# Nanobody edits against a NifU family SUF system FeS assembly protein

Target sequence, from Lactobacillaceae (possibly one domain of the protein): MVLDHAQHPHHKGEISQVTQKVTLHNPSCGDDIQVFICVAQNQISEISFEGQGCTISQASASMMTDVLQGNSVSQALSQCEAFFALTMGKAIAENQKEALGDAAVLGSLAEFPMRIKCATLAWHAAKMALEGTLK

Starting nanobody (VHH) sequence: QVQLVESGGRLVQTGGSLRLSCAASGDTSSIYDMGWFRQAPGKEREFVAAINLSSGSTYYADSVAGRFTISRDNAKNTVALQMNSLKPEDTAIYYCAALVLTERGYFETYWGQGTQVTVSS

Co-folded model of the target and the binder:
Amino acid sequence: MVLDHAQHPHHKGEISQVTQKVTLHNPSCGDDIQVFICVAQNQISEISFEGQGCTISQASASMMTDVLQGNSVSQALSQCEAFFALTMGKAIAENQKEALGDAAVLGSLAEFPMRIKCATLAWHAAKMALEGTLK
Amino acid sequence: QVQLVESGGRLVQTGGSLRLSCAASGDTSSIYDMGWFRQAPGKEREFVAAINLSSGSTYYADSVAGRFTISRDNAKNTVALQMNSLKPEDTAIYYCAALVLTERGYFETYWGQGTQVTVSS
């Protein structure tokens, strides 16, 4: 549930072993999201976020950490691309939608473009952090 | 569960001003954002402006920024769109929309029936 993720976020806080950290700001609504990842053996061993923002940006960040945790870097990047496609209103494969878990409910925001920015902010930060781990 | 009624669309001359209004009724406590979209003949519907009903934060499409102003009256569950410096390309059917957080935990958009704005040269 979107409200539950916003009010009781999963994986919020800094992590002790950070491989990459990315901070993004949404100037339209003042959202500010930091994403922290730890990559070990080409997999995300830990992922978390910090920051402030609207209900949608906070819930999406919480959902993002649940989706990406434990995946390989390449799988996590593919999941980010699937999420971007979903929020843009594009069709994605059913297995991609299943892999997005709770985050798939945010696909219904496609009409309100400022909410797409809110929904995707943490995923963009995660993508940038993951890309920073590649050679 | 949300009904939206637009008003105020009419014919105006280039450079003129017009104010649209939208009243929400029904389960209005579930509304997250209210906003305006428009559709010109032969084109896809496009976003114009929105306001978050809790914070009052406003958002505008680039094509209308600086010319249009969205405002709210939470006591009456209404939003208004003040349109200044109107151009022929602003001609469209203007739709009120509400982004609602449903009790099932996902977002839905509700639409009004539209009000015609025509800007003559």

The site on the target combines helical residues, including L3, T55, I56, S108, L109 and P113 to R115, with the loop residues C29, E111 and F112. In the starting complex, binder D33, F37, A50, A97 and L99 surround target F112, and D33 also forms a salt bridge with target R115. Binder Y32 and F107 meet target I56, while binder Y59 lies against target C29 and M114.

Numbering is sequential along each chain and follows no antibody scheme. All structures and binding effects described here are computed, and none is measured. Each mutant is built on and compared with the current lead, initially the starting nanobody.

## D33Q

The D33Q mutant ranks far worse. In CDR1, the aspartate packs against target F112 and M114 and pairs with R115, whereas the mutant has no reliable modelled pose. Glutamine is longer and neutral, so the likely cause is loss of the salt bridge, perhaps with a poorer fit.

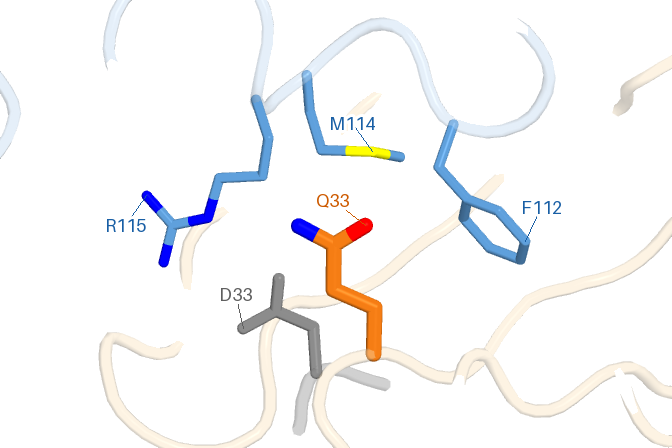
D33Q beside target F112, M114 and R115, with the old side chain gray, the new one orange and target residues blue. Only one of the repeated predictions is pictured each time, with dashes for its possible hydrogen bonds; the text counts only contacts that most of the models share.

## M34V+Y59W

Predicted binding is stronger with M34V+Y59W, which becomes the current lead. In CDR2, W59 keeps the tyrosine's packing on target C29 and M114 and adds a hydrogen bond to the S28 backbone. In CDR1, V34 grazes target F112, where methionine has no consistent contact. Binder Y106 also gains packing on target V105. This comparison alone cannot divide the credit between the edits.

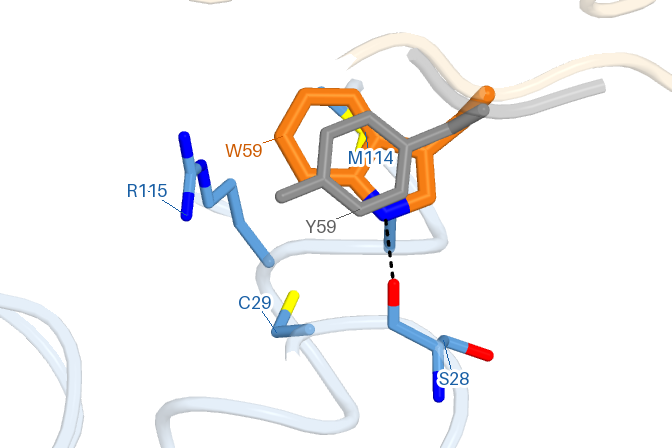
Y59W with target S28, C29, M114 and R115.

## N52F+F107L

N52F+F107L comes out far behind in the prediction. In the current lead, CDR2 residue N52 only brushes target R115, while CDR3 residue F107 packs on target V2, I56 and L109 and hydrogen-bonds to S108 through the backbone. The mutant cannot be placed with confidence. A bulky ring at 52 could crowd the arginine, or leucine could fill the hydrophobic patch less well.

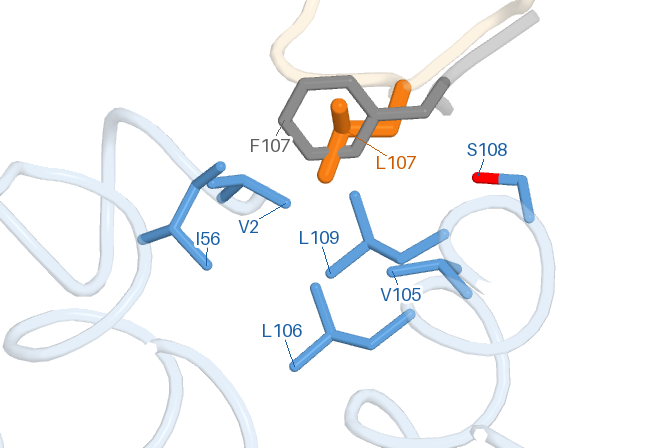
F107L among target V2, I56, S108 and L109.

## N52D+L99Y

With N52D+L99Y, predicted binding is much weaker. Binder L99, in CDR3, rests on target L109 and F112 in the current lead, and no dependable pose emerges for the mutant. Aspartate at 52 should in principle suit the nearby target R115, so suspicion falls on the tyrosine, which may be too large for the leucine's space.

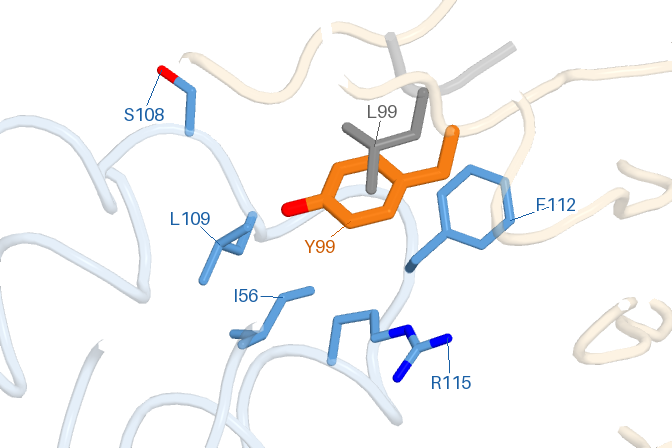
L99Y near target L109, F112 and R115.

## W59Y

The reversion W59Y ranks about the same, and the current lead keeps its tryptophan. Tyrosine still packs on target M114 but lacks the C29 contact and the hydrogen bond to the S28 backbone. These contacts appear to add little, which suggests that the retained M34V contributes to the earlier gain, although its marginal contact does not explain how.

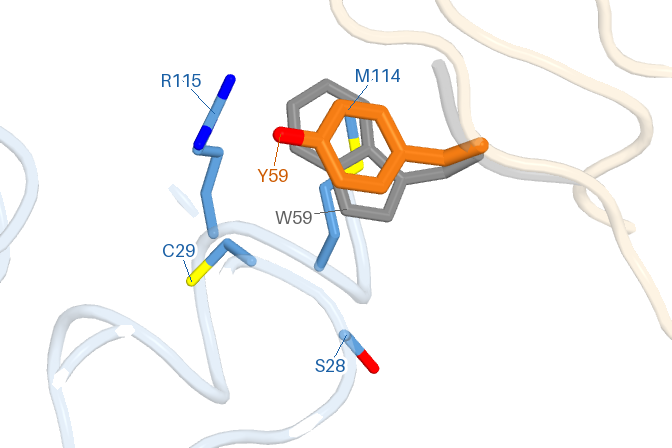
W59Y with target S28, C29 and M114.

## G35D+G105S

G35D+G105S ranks far worse. In CDR3, S105 turns a glancing contact into packing on target M1 and V2 and hydrogen bonds to their backbone. In CDR1, D35 presses on target F112, which glycine scarcely reaches. Binder D33 loses its packing on target F112 and M114, binder F37 trades target E111 for P113, and binder T109 gains packing on F112. A carboxylate against the phenyl ring is the more plausible cause of this rearrangement, though neither edit is isolated.

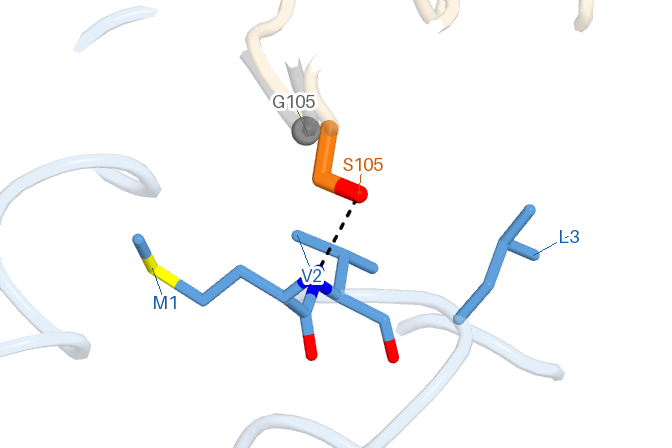
G105S beside target M1, V2 and L3.

## D33T+A97I

Predicted binding is much weaker for D33T+A97I. Both original residues pack on target F112, and the mutant yields no trustworthy pose. Threonine cannot replace the salt bridge to target R115, and isoleucine at CDR3 position 97 may overfill a space that suits alanine. Since D33Q alone is so damaging, this mutant says little about position 97.

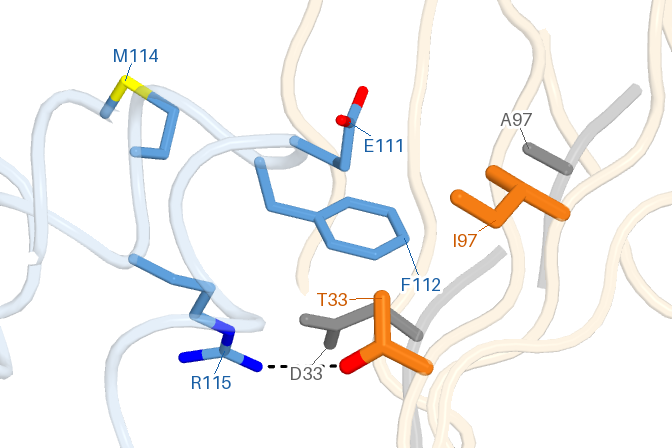
D33T and A97I around target F112, M114 and R115.

## Y32Q+N52Q

Y32Q+N52Q comes out behind in the prediction. The CDR1 tyrosine packs on target I56 and R115, whereas Q32 leaves I56 and only skims the arginine. Binder Q52 and D33 both gain packing on target R115, but this apparently fails to replace the broad surface of the aromatic ring.

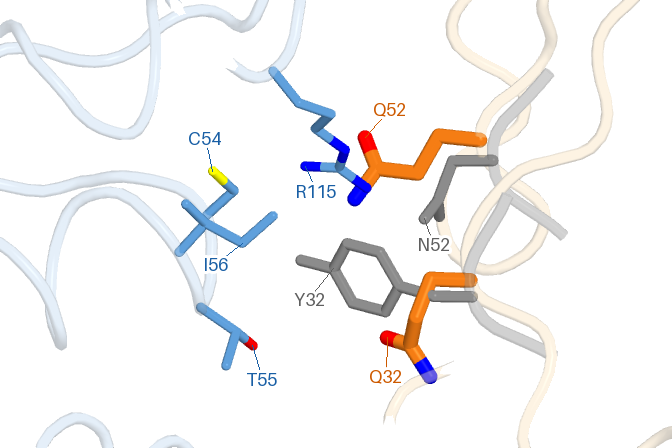
Y32Q and N52Q near target T55, I56 and R115.

## F107V+T109I

Predicted binding is essentially unchanged by F107V+T109I, and neither CDR3 edit is carried forward. V107 keeps the backbone hydrogen bond to target S108 and packs on S108 and L109, but no longer reaches V2 or I56. Binder I109 packs on target E111 and F112, which threonine hardly touches. Elsewhere, binder Y32 and W59 gain hydrogen bonds to the target's T55 backbone and S28, respectively, while binder L101 and Y106 lose their packing on target L3 and V105. Gains and losses may cancel, but a ring at 107 seems dispensable in this combination.

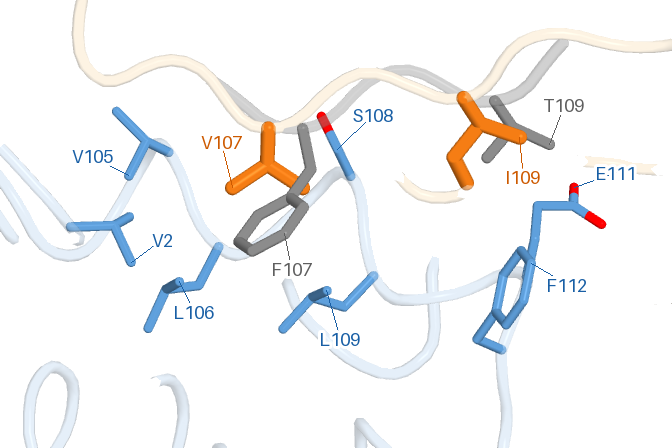
F107V and T109I along target S108, L109, E111 and F112.

## L99V+T109N

The L99V+T109N mutant ranks worse. The shorter V99 still meets target F112 but loses L109, while binder N109 adds a hydrogen bond to the target's S108 backbone. Binder D33 also loses its packing on target M114, as does binder F37 on target E111. The new hydrogen bond probably does not offset the looser packing.

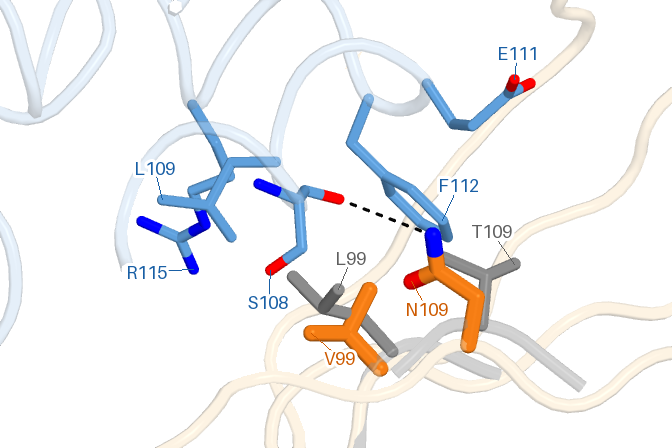
L99V and T109N with target S108, L109, E111 and F112.

## G105T

G105T comes out ahead in the prediction and becomes the current lead. Where glycine makes only faint contact, threonine packs on target M1 and hydrogen-bonds to its backbone. The adjacent binder R104 gains backbone-to-backbone hydrogen bonds with target M1, V2 and L3. Threonine is less flexible than glycine and may hold CDR3 in a shape that pairs with the target's N-terminus. Serine makes similar local contacts, which points further to G35D as the liability in G35D+G105S.

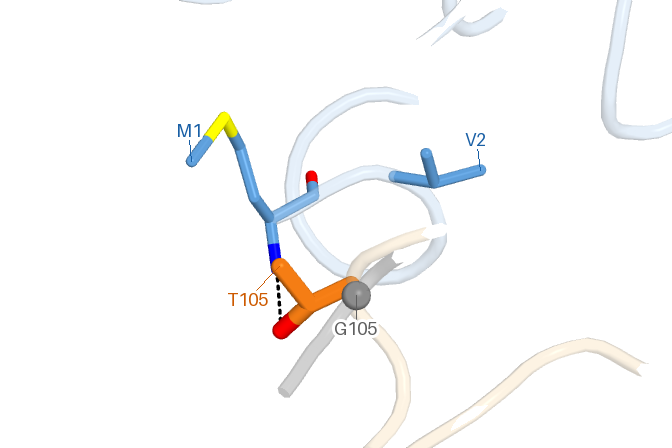
G105T beside target M1 and V2.

## A50V+L99F

Predicted binding is far weaker with A50V+L99F. In the current lead, CDR2 residue A50 packs on target F112 and M114, and binder L99 on target L109 and F112. The mutant's placement is uncertain. Both edits add bulk around the same target phenylalanine, so crowding is a reasonable inference, consistent with the result for N52D+L99Y.

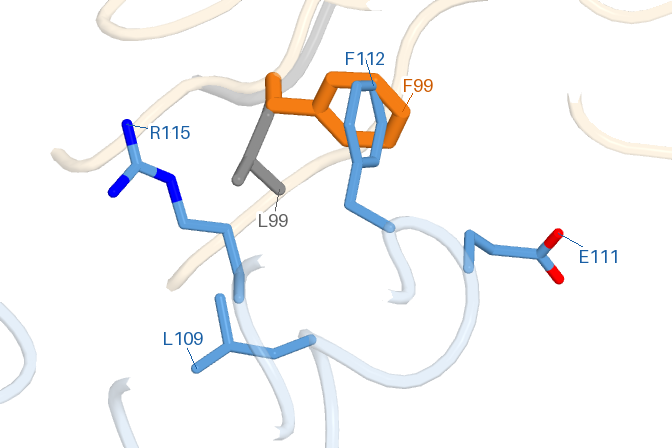
L99F, laid onto the earlier design's pose, near target L109, F112 and R115.

## Y32V+N52D

Y32V+N52D ranks worse. Binder D52 forms a salt bridge with target R115, and binder F107 gains packing on target L106. However, V32 gives up the tyrosine's packing on target T55, I56 and R115, keeping only a light touch on the arginine. As with Y32Q+N52Q, loss of the ring seems to outweigh closer contact at 52. The pose survives D52 here, which further implicates the tyrosine in N52D+L99Y.

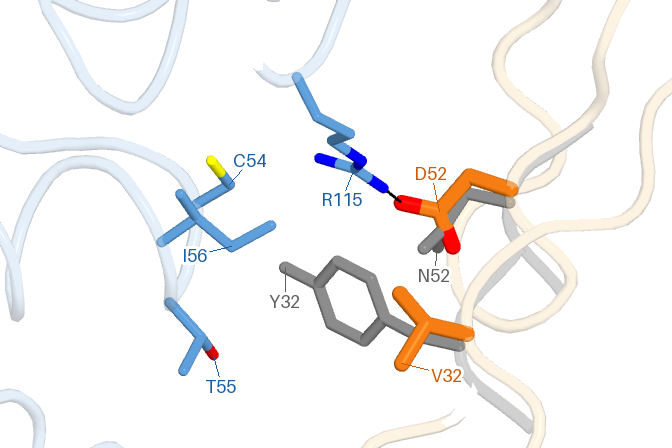
Y32V and N52D near target T55, I56 and R115.

## S57K+E108K

With S57K+E108K, predicted binding is stronger, and both edits enter the current lead. In CDR2, the long lysine at 57 reaches the target's S28 backbone and forms a hydrogen bond, whereas serine has no lasting contact. Binder position 108, in CDR3, makes no stable contact as either residue. The hydrogen bond is the visible gain, but the added positive charge or an effect on loop shape could also contribute.

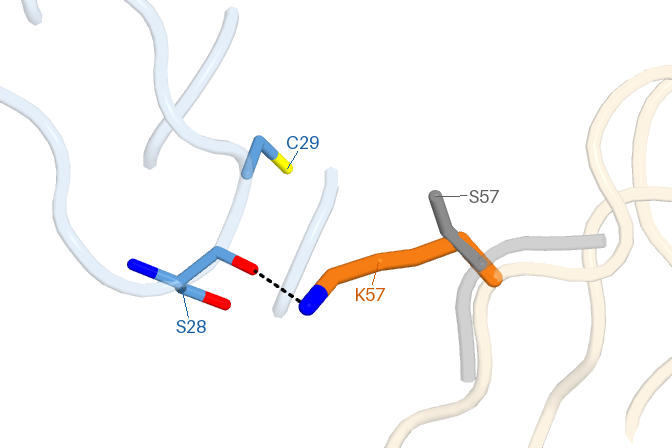
S57K beside target S28 and C29.

## D33G+L99E

D33G+L99E falls far behind in the prediction. Glycine removes the side chain that pairs with target R115 and packs on F112 and M114, while glutamate puts a charge where leucine meets target L109 and F112. The mutant has no credible pose, and either edit could plausibly account for that.

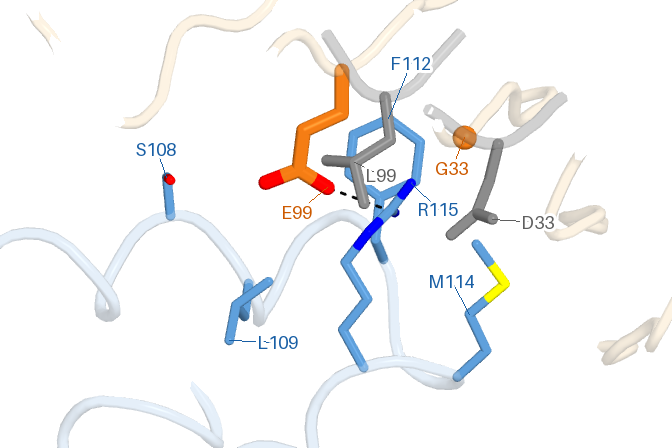
D33G and L99E around target L109, F112, M114 and R115.

## N52E+R104Y

Predicted binding is weaker for N52E+R104Y. Binder E52 forms a salt bridge with target R115, and binder K57 gains a hydrogen bond to the target's C29 backbone. Y104 preserves the backbone pairing with target M1 to L3 and the packing on L3, but lacks the arginine's hydrogen bond to Q7. Binder T105 also loses a hydrogen bond to the target's M1 backbone. These N-terminal losses may explain the result, although a cost from E52 cannot be excluded.

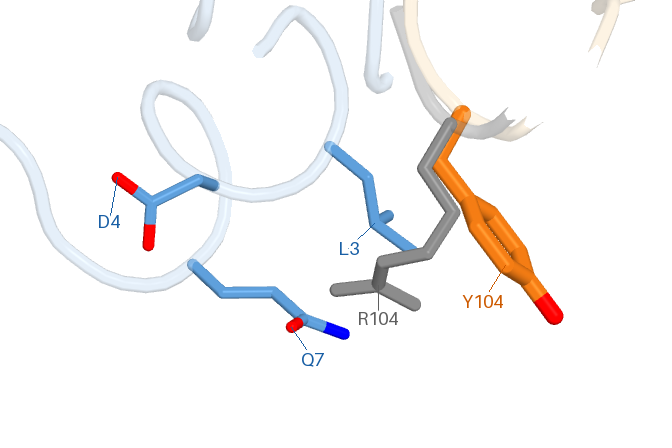
R104Y with target L3, D4 and Q7.

## G35N+Y106N

The G35N+Y106N mutant ranks far worse. In CDR3, N106 loses the tyrosine's slight contact with target V2 and V105. Binder N35 packs on target F112, and the pattern seen with G35D recurs: binder D33 loses its packing on target F112 and M114, and binder F37 shifts from target E111 to P113. New contacts from binder Y32 to the target's T55 backbone and from binder F107 to target L106 do not compensate. Because asparagine is neutral, the recurrence suggests that side-chain bulk at 35 is disruptive even without a charge.

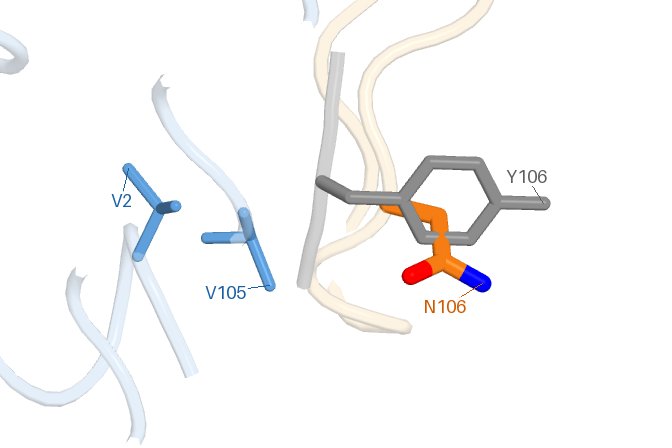
Y106N near target V2 and V105.

## S54T

S54T comes out level in the prediction and is not retained. Neither serine nor threonine at this CDR2 position makes persistent contact with the target, so the extra methyl group probably has nothing to engage.

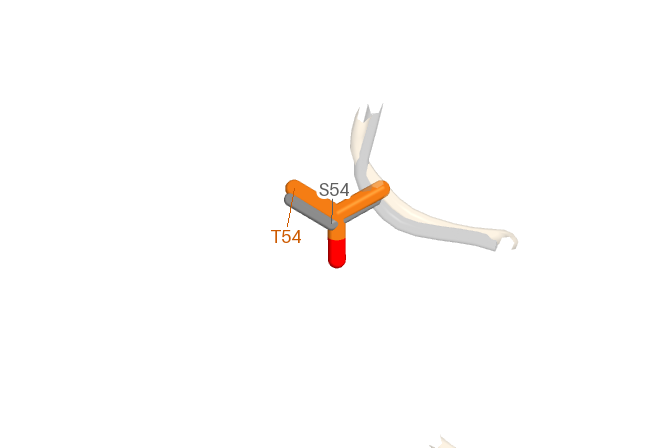
S54T, with no target residue close enough to be drawn.

## Final design

The best design overall carries M34V+S57K+Y59W+G105T+E108K. It ranks far better than the starting nanobody, and its predicted interface is of moderate confidence.

Final sequence: QVQLVESGGRLVQTGGSLRLSCAASGDTSSIYDVGWFRQAPGKEREFVAAINLSSGKTWYADSVAGRFTISRDNAKNTVALQMNSLKPEDTAIYYCAALVLTERTYFKTYWGQGTQVTVSS

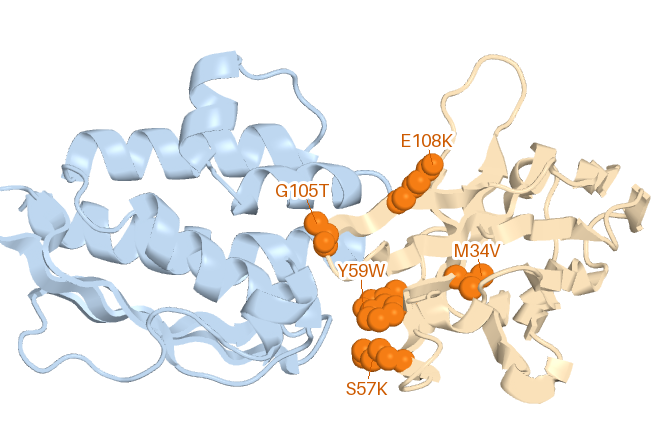
The final complex, with the target pale blue, the binder pale orange and the side chains that differ from the start as orange spheres.

## What the target wants from a binder

The predictions favor a close fit around target F112, M114 and R115. Binder position 33 is best left as aspartate, paired with R115. The preferred surroundings for F112 are leucine at binder position 99, glycine at 35 and alanine at 50 and 97, with framework F37, F47 and W111 covering target E111 to P113. Added bulk or charge here appears best avoided, as does shortening L99, although this evidence comes from paired edits.

Beside that core, the predictions favor tyrosine at binder position 32 against target I56 and R115, and a hydrophobic residue at 107 against target L109. No mutant that replaces binder N52 comes out ahead, even with a new salt bridge to target R115.

At the edges, the predictions favor hydrogen bonds to the target backbone. Binder T105 has the clearest support, pairing with the target's N-terminus alongside binder R104, whose side chain reaches target Q7. Binder K57 reaches target S28, though its predicted benefit is not separated from that of E108K. Valine is favored at binder position 34 on indirect evidence, while 59 accepts tryptophan or tyrosine and 54 accepts serine or threonine.